# Shaping an antibody against a DUF2283 domain-containing protein

The surface we are looking at is a patch of beta strands and neighbouring loops on a DUF2283 domain-containing protein, where hydrophobic side chains lie among lysines and glutamates. Our binder, an antibody Fv, covers it with loops from both chains. Every structure and every effect on binding here is computed, and none is measured.

Here is the target: MNESIEVTYYIKTLEGLFLTNIPKEPSDATYHASRPREYNGLENVNVDWEKHLVVVIETITHKKYKTVSPSELEVIESD

And here is the starting antibody: VH: EVQLVESGGGLVQPGGSLRLSCAASGFTFSSYSMVWVRQAPGKGLEWVAFIFSNPSLTYYADTMKGRFTISRDNSKNTLYLQMNSLRAEDTAVYYCTRLMSAKNPEEVWGQGTLVTVSS VL: DIQMTQSPSSLSASVGDRVTITCSASSSVVLVYWYQQKPGKSPKPWIYRASNLESGVPSRFSGSGSGTDFTLTISSLQPEDFATYYCQHRWMMPWTFGQGTKVEIK

Modelled complex:
């Protein structure tokens, strides 16, 4: 498994504010101009979805492995 | 017909104050977020301030912070920009804008009002 | 603050040319908007959310990009397209504009 994909979300109003909480009902929603919140899922987020955008964040992690001798690594000299 | 009409621009001395108005018509003003954008003569566009449909939520560009206040009176369908401690670099045409909403995706701009700050 | 840098600042082109204007953000943005402005007029919304044409914008215009690099392309320049074009991000406030790109007759 050299590659993984994780999906998270930002939620913005159509006007451009970031949703910052997980509201239990639309009147509980809180917003900020510059403090995005990264959501792992949308099912518990209770907003008026017609007034919001969902920004999908796909994080792709690719791992590469190699073996080196310690002498091949750069060393900071103190003298 | 949706219209935004700015007014209140004019000549003012450095350190002075001026209040701009933006009269809105043809839509439900209280449902929309509003923005002021300015343009110095022969220069580019600069975002000034934002006010949410809930008027307690406002944001400003750093250079205007503490000097300018965006506000709205939903009963008069009017957006305001109070400008204090004016400087020569505040000379610009000031545009009022209505951001899109779920019910109406069209962004609307006014014609602008000229503010000149000069001795 | 996220800065938007447009390139070029101006260009001269002939009717029928393909024109490409770029807008680069100092950090990742998702939401980029384009405006057209003619002398003595208010800016007109032109492209929203990077790639969506506003109503009435001719199909010769297109927008693309993601992350930090965004483009506005005119596939075959027409006389009415000579104007100044601005990009704006709408990610974190403040929503800064690029410095503009003036498209002139050659």

Numbering runs sequentially along each chain, without an antibody scheme. The target's strands contribute Y10, K12, G16, L17, F18, L53 and V55, and its loops contribute L14, E15, Y31 through S34, P36, E50 and K51. A script picks the substitutions, and each mutant is built on, and compared with, the best design so far, which we'll call the incumbent.

## Around target K12, E15 and L17

We begin with heavy-chain S33H + light-chain R90D + light-chain W91Y. The serine rests against target E15. The arginine and tryptophan both hydrogen-bond through their backbones to target K12, and the tryptophan also lies against target Y10, K12, F18 and V55. Computed against the incumbent, the result is strongly negative for binding. No reliable pose emerges. Shrinking such a well-connected ring may be costly, but we cannot separate the three changes.

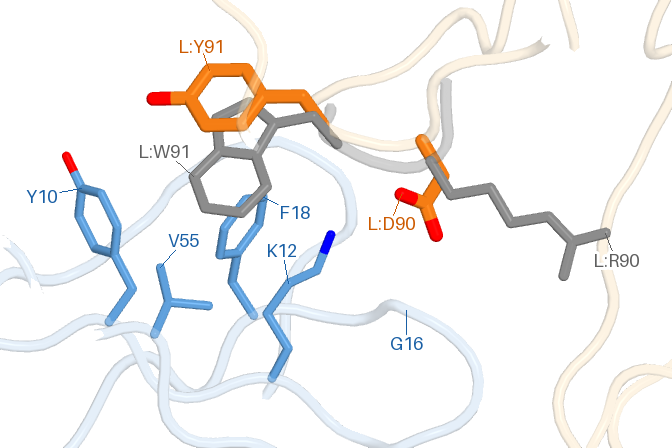
Light-chain W91Y + R90D are overlaid on the earlier pose, with old side chains gray, new ones orange, and target Y10, K12, F18 and V55 blue. In every panel, a dashed line is a polar contact in that particular model; the text follows the consensus of the predictions, so the two can differ.

Next comes heavy-chain L57R, in CDR-H2, where the leucine only grazes target L17 and Y31. The predicted effect is highly unfavorable, and the antibody's placement becomes uncertain. Such slight contacts hardly explain that, though a charge may be unwelcome beside these largely nonpolar side chains.

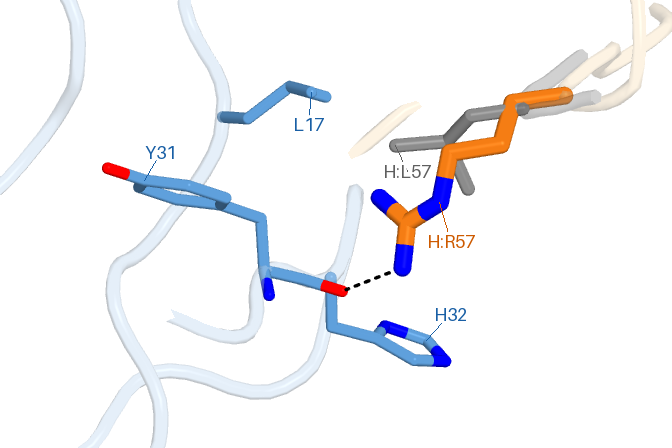
Heavy-chain L57R is shown with target L17, Y31 and H32.

Now take heavy-chain S33Y, which replaces the CDR-H1 serine touching target E15. The antibody is predicted to bind far less readily. We have no trustworthy pose to inspect, but a plausible reading is that the space beside the glutamate cannot hold an aromatic ring.

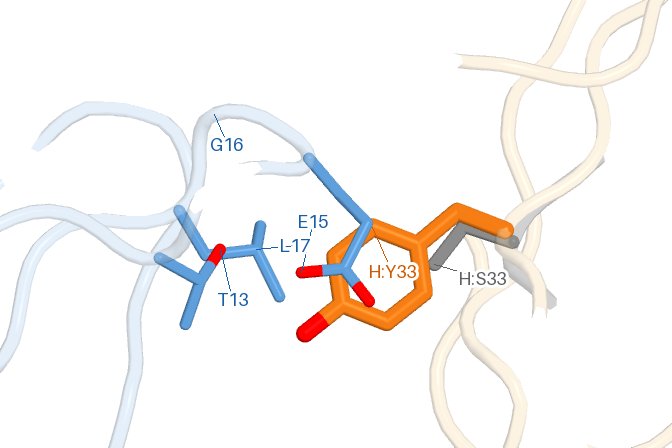
Heavy-chain S33Y is overlaid on the earlier pose near target T13, E15, G16 and L17.

Light-chain R90E changes the CDR-L3 arginine whose backbone bonds to target K12. The computed outcome is sharply negative, with no dependable pose. Glutamate has the same backbone, so that bond offers little explanation. Reversing the charge near target E15 may cause repulsion, which would also fit the earlier mutant with aspartate here.

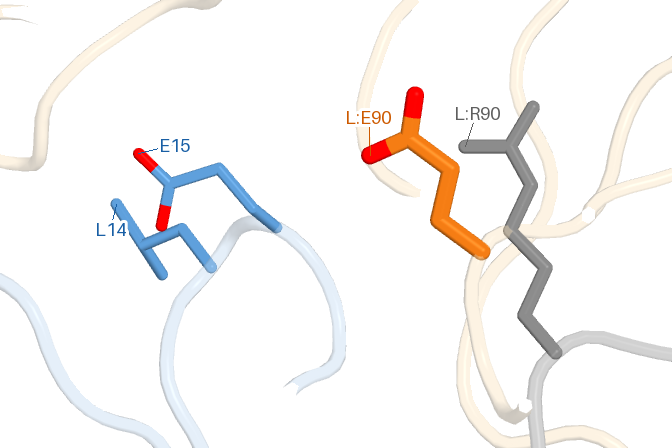
Light-chain R90E appears beside target L14 and E15.

Consider heavy-chain S33P + light-chain V30S + light-chain M93S. The serine meets target E15 and the valine target V55, while the methionine touches target A33 and makes backbone hydrogen bonds to A33 and S34. The modelled effect is very unfavorable, and the new contacts are unresolved. Proline might distort its loop, or a smaller side chain might give up useful packing; this mutant cannot tell us which.

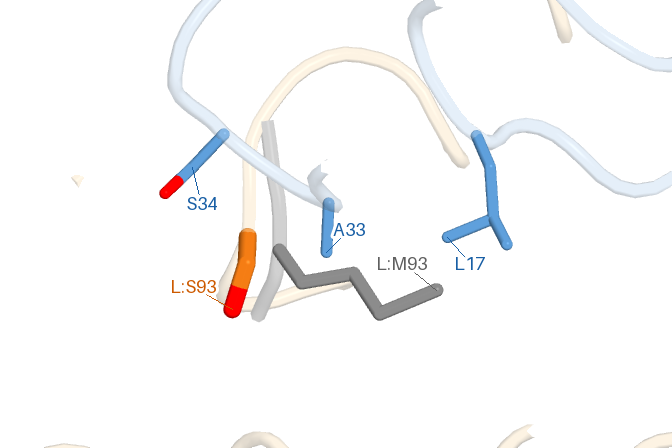
Light-chain M93S is drawn with target L17, A33 and S34.

## CDR-H2 and the patch around target L17

In heavy-chain F50Q + F52A + L57K, both original phenylalanines press on target L17, and the leucine brushes target L17 and Y31. We expect this antibody to bind much less readily, and it finds no convincing position. Stripping aromatic cover from a hydrophobic target residue is a likely cause, although no single substitution is isolated.

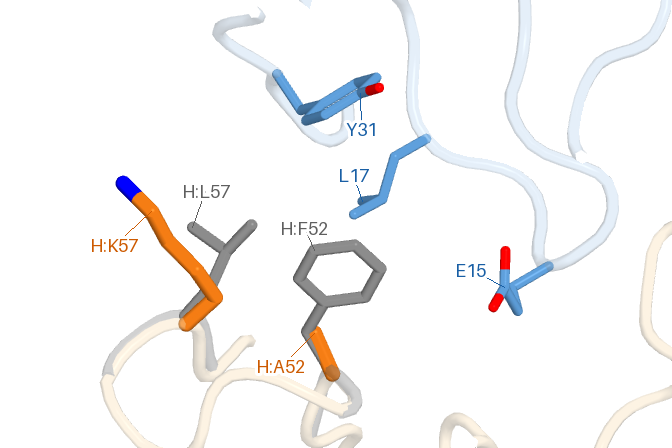
Heavy-chain L57K + F52A are overlaid on the earlier pose beside target E15, L17 and Y31.

Heavy-chain F50M + Y59S + L99Q replaces residues that touch target L17, A33 and E15, respectively. Against the incumbent, the prediction is negative for binding. The pose is too uncertain to read, but exchanging rings and a leucine for flexible or polar side chains could loosen the fit at several places.

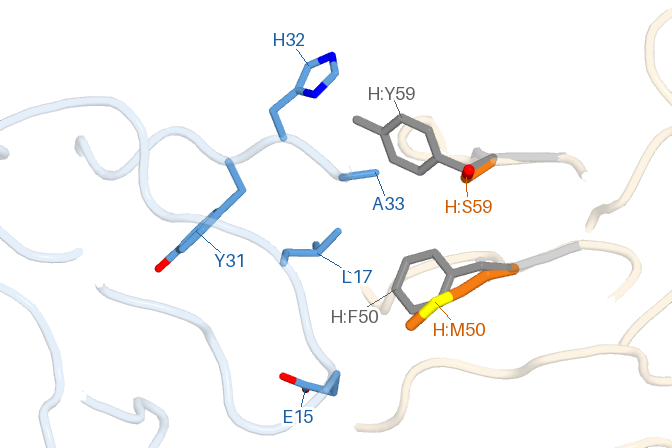
Heavy-chain Y59S + F50M are overlaid on the earlier pose with target E15, L17, Y31, H32 and A33.

Then we have heavy-chain F52R + heavy-chain L57D + light-chain R49Q. The phenylalanine sits on target L17, the leucine skims target L17 and Y31, and the CDR-L2 arginine leans on target L53. The predicted effect is strongly unfavorable, with no settled arrangement. Charges around target L17 may be poor substitutes for nonpolar packing, though the light-chain change could contribute.

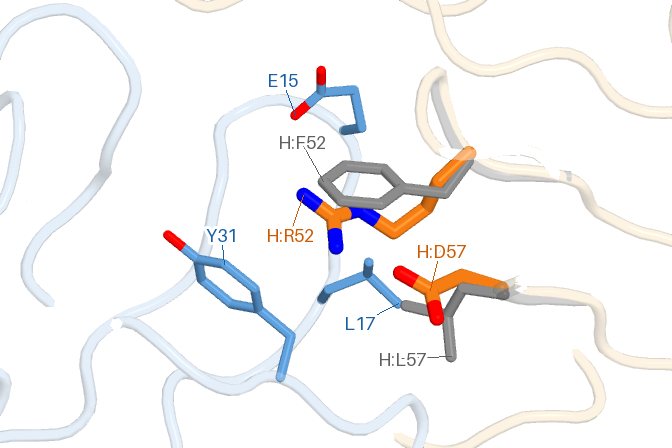
Heavy-chain F52R + L57D are overlaid on the earlier pose near target E15, L17 and Y31.

## The loops facing target E15 and A33

Here is light-chain M93S alone. Recall that the methionine touches target A33 and uses its backbone to bond to A33 and S34. The antibody is now predicted to bind more readily, and this mutant becomes the incumbent.

Serine keeps all those contacts, so the long side chain appears dispensable. Elsewhere, heavy-chain S33 gains a hydrogen bond to target E15, heavy-chain Y59 reaches target H32, and light-chain W95 trades contact with target E15 for L17. Perhaps the smaller residue lets both chains settle more closely. The earlier triple mutant containing this substitution probably suffered from its other changes.

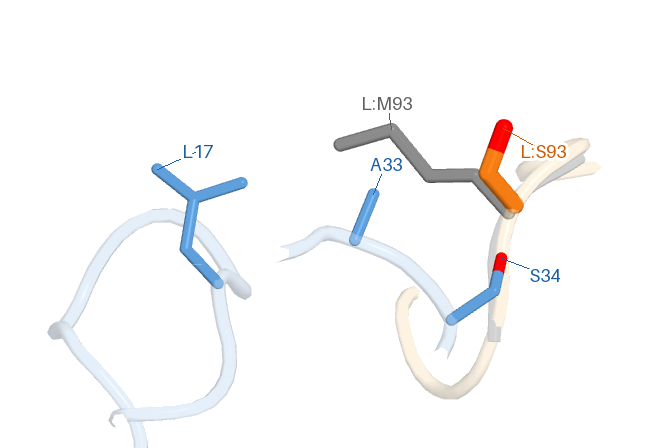
Light-chain M93S is shown against target L17, A33 and S34.

On that background comes heavy-chain S53T + L99P + M100K. The serine has no consistent target contact; in CDR-H3, the leucine lies against target E15 and the methionine just reaches target L14. The computed outcome is positive for binding, and we carry all three substitutions forward.

The threonine still makes no lasting contact, the proline keeps the packing on target E15, and the lysine forms a backbone-to-backbone hydrogen bond with that glutamate. Heavy-chain Y59 also gains contact with target L17, and light-chain Y33 bonds to the backbone of target L14. Proline may hold the loop in a useful shape, and lysine may suit an acidic neighbour, but the credit belongs to the set.

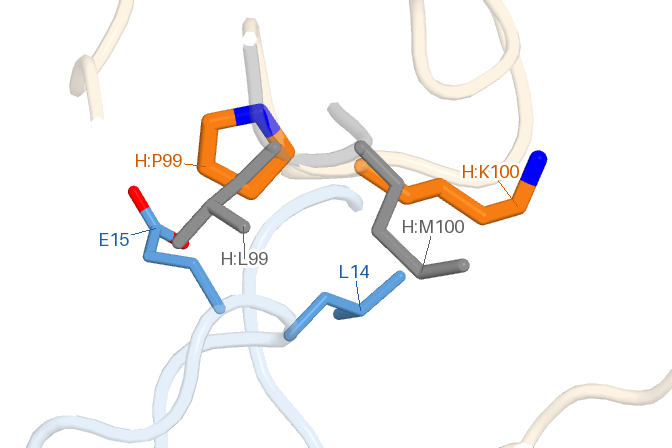
Heavy-chain M100K + L99P appear with target L14 and E15.

Heavy-chain S33P replaces a serine that now both touches and hydrogen-bonds to target E15. The modelled effect is heavily unfavorable, leaving no credible pose. Proline has neither a hydroxyl nor a backbone NH to donate a bond. Taken with the tyrosine result, this suggests a position that needs to be both small and polar.

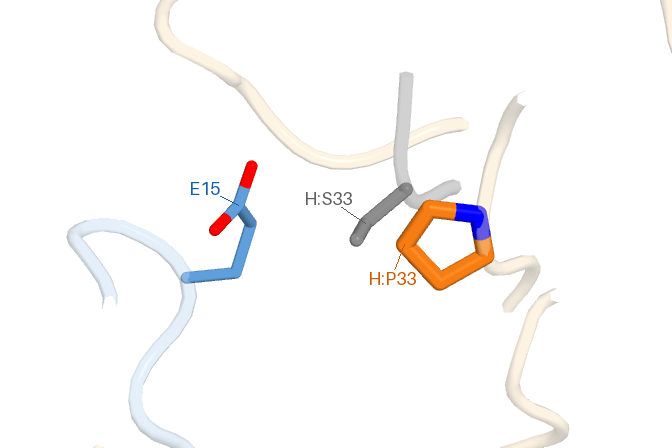
Heavy-chain S33P is drawn beside target E15.

With light-chain W95Y, we change a tryptophan that spans target G16, L17 and A33. The antibody is predicted to bind about as before, so the incumbent stays. Tyrosine packs against target G16 alone and hydrogen-bonds to its backbone, while light-chain R90 loses its bond to target K12. The new polar contact may roughly repay what is lost.

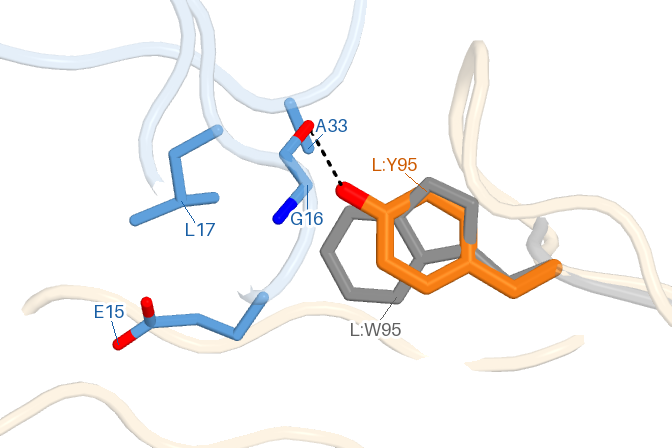
Light-chain W95Y is shown among target E15, G16, L17 and A33.

## CDR-L1 and CDR-H3

Light-chain L31R alters a CDR-L1 leucine lying against target K12 and L53. Compared with the incumbent, it is computed to be strongly negative for binding. The complex cannot be placed reliably, but a positive charge right beside the target's lysine is a reasonable suspect.

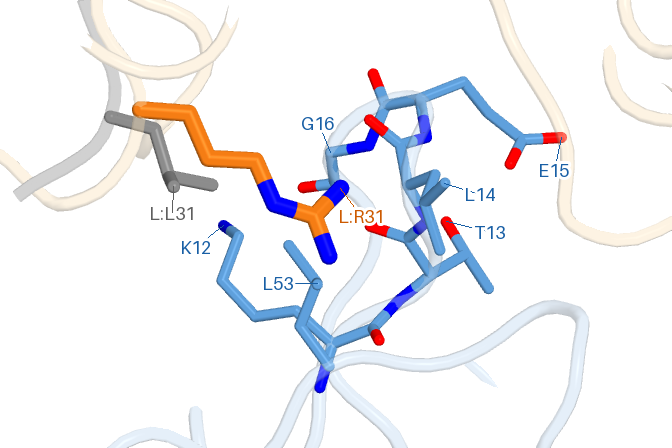
Light-chain L31R is overlaid on the earlier pose near target K12, L14, E15 and L53.

Heavy-chain P99H replaces the proline resting on target E15. The predicted effect is very unfavorable. Histidine still touches the glutamate, yet heavy-chain Y59 loses target H32, and light-chain Y33 loses its bond to target L14. The larger, less constrained residue may shift how both chains sit. Notice that keeping the local contact does not guarantee keeping the others.

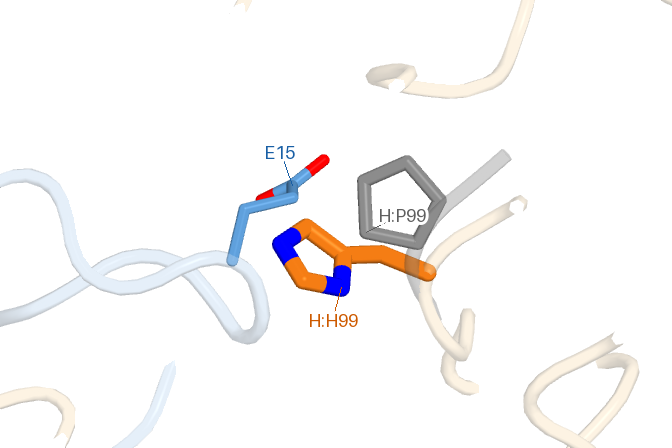
Heavy-chain P99H appears next to target E15.

Light-chain L31Y returns us to the leucine on target K12 and L53. We expect this antibody to bind much as before, and the incumbent is unchanged. Tyrosine retains only the L53 contact, while heavy-chain S101 gains packing on target E15. Since a large neutral ring is tolerated, arginine's difficulty here looks more like charge than size.

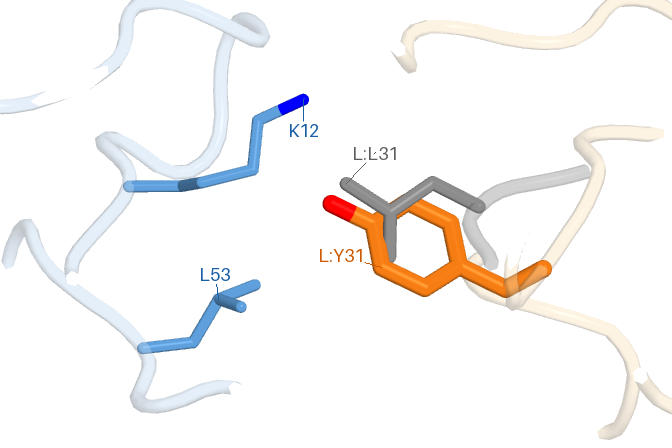
Light-chain L31Y is drawn with target K12 and L53.

## The target loop from Y31 to S34

Take heavy-chain F52I + heavy-chain Y59D + light-chain S93R. The phenylalanine contacts target L17 and Y31. The tyrosine covers target L17, H32 and A33 and bonds to the A33 backbone, while the serine touches target A33 and makes backbone bonds to A33 and S34. The computed result is deeply negative, without a well-defined pose. Removing two rings while adding a long, charged side chain plausibly spoils the fit to this loop, though we cannot apportion the blame.

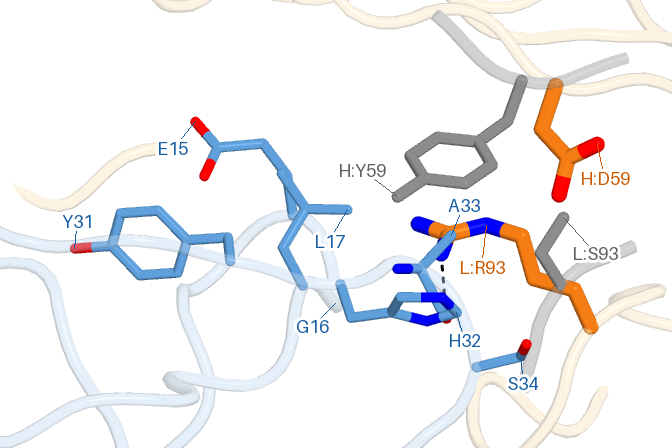
Light-chain S93R + heavy-chain Y59D are shown with target L17, Y31, H32, A33 and S34.

Now consider heavy-chain F52Y + heavy-chain S101A + light-chain R49Y. The phenylalanine meets target L17 and Y31, the serine lightly brushes target L14, E15, E50 and K51, and the arginine touches target L53. The modelled effect is unfavorable. The heavy-chain tyrosine keeps both partners, the alanine loses only the faint touch on target E50, and the light-chain tyrosine adds target L14 to L53. These contacts do not explain the decline.

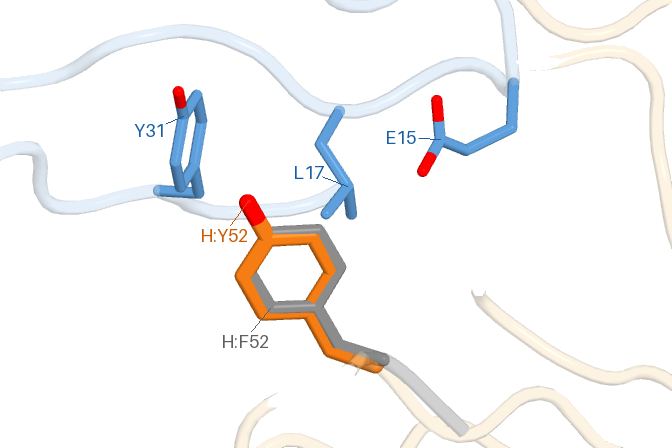
Heavy-chain F52Y appears with target E15, L17 and Y31.

Heavy-chain Y59N + S101T + K103V changes the tyrosine on target L17, H32 and A33, that same lightly engaged serine, and a lysine that grazes target L14 and E50. The antibody is predicted to bind far less readily, and its position is unresolved. Asparagine probably cannot match the tyrosine's reach, but two new beta-branched residues could also disturb CDR-H3.

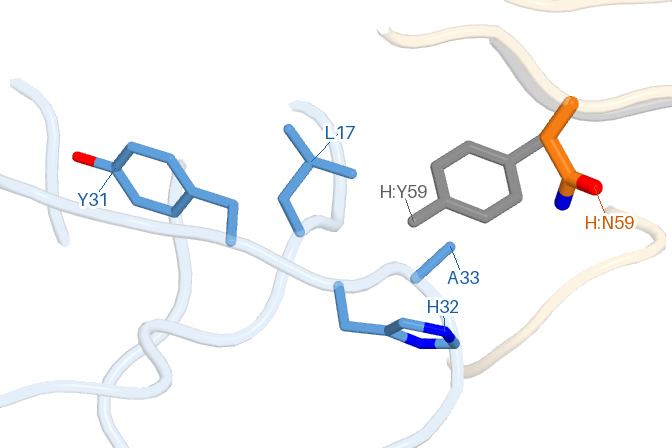
Heavy-chain Y59N is overlaid on the earlier pose beside target L17, Y31, H32 and A33.

## The whole interface

Our best design carries light-chain M93S together with heavy-chain S53T + L99P + M100K. Its predicted binding is far better than that of the starting antibody, with moderate confidence in the modelled interface.

Here is its sequence: VH: EVQLVESGGGLVQPGGSLRLSCAASGFTFSSYSMVWVRQAPGKGLEWVAFIFTNPSLTYYADTMKGRFTISRDNSKNTLYLQMNSLRAEDTAVYYCTRPKSAKNPEEVWGQGTLVTVSS VL: DIQMTQSPSSLSASVGDRVTITCSASSSVVLVYWYQQKPGKSPKPWIYRASNLESGVPSRFSGSGSGTDFTLTISSLQPEDFATYYCQHRWMSPWTFGQGTKVEIK

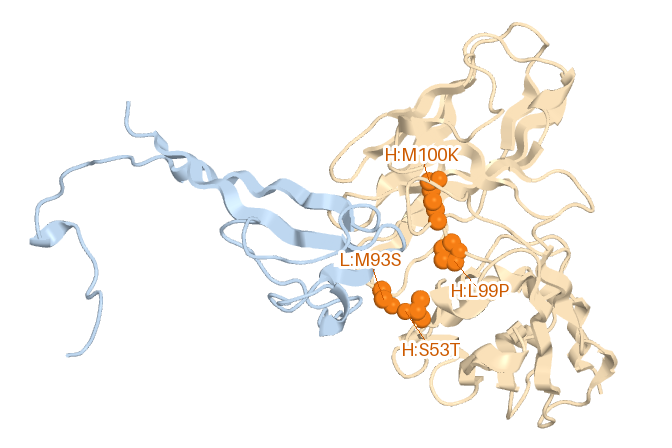
The whole complex shows the target in pale blue and the antibody in pale orange, with side chains that differ from the start as orange spheres.

So what does this target want? The predictions favor aromatic cover over target L17 and the adjoining loop, supplied by heavy-chain F50, F52 and Y59, although those positions change only in combinations. The best design also keeps light-chain W91 across target Y10, K12, F18 and V55, and the untested light-chain M92 against target F18, S34 and P36.

Around target E15, they favor a small hydrogen-bonding residue at heavy-chain 33 and a CDR-H3 that offers its backbone, as it does with heavy-chain P99 and K100. Against target A33 and S34, serine is preferred to methionine at light-chain 93. There is some freedom at light-chain 31 and 95, where tyrosine does about as well as the original residues.

The changes they discourage are a bulky ring or proline at heavy-chain 33, histidine at heavy-chain 99, an acid at light-chain 90, and arginine at light-chain 31 or heavy-chain 57. Overall, the predictions favor keeping the hydrophobic patches covered with uncharged side chains and letting compact residues bring the antibody's loops close to the target's.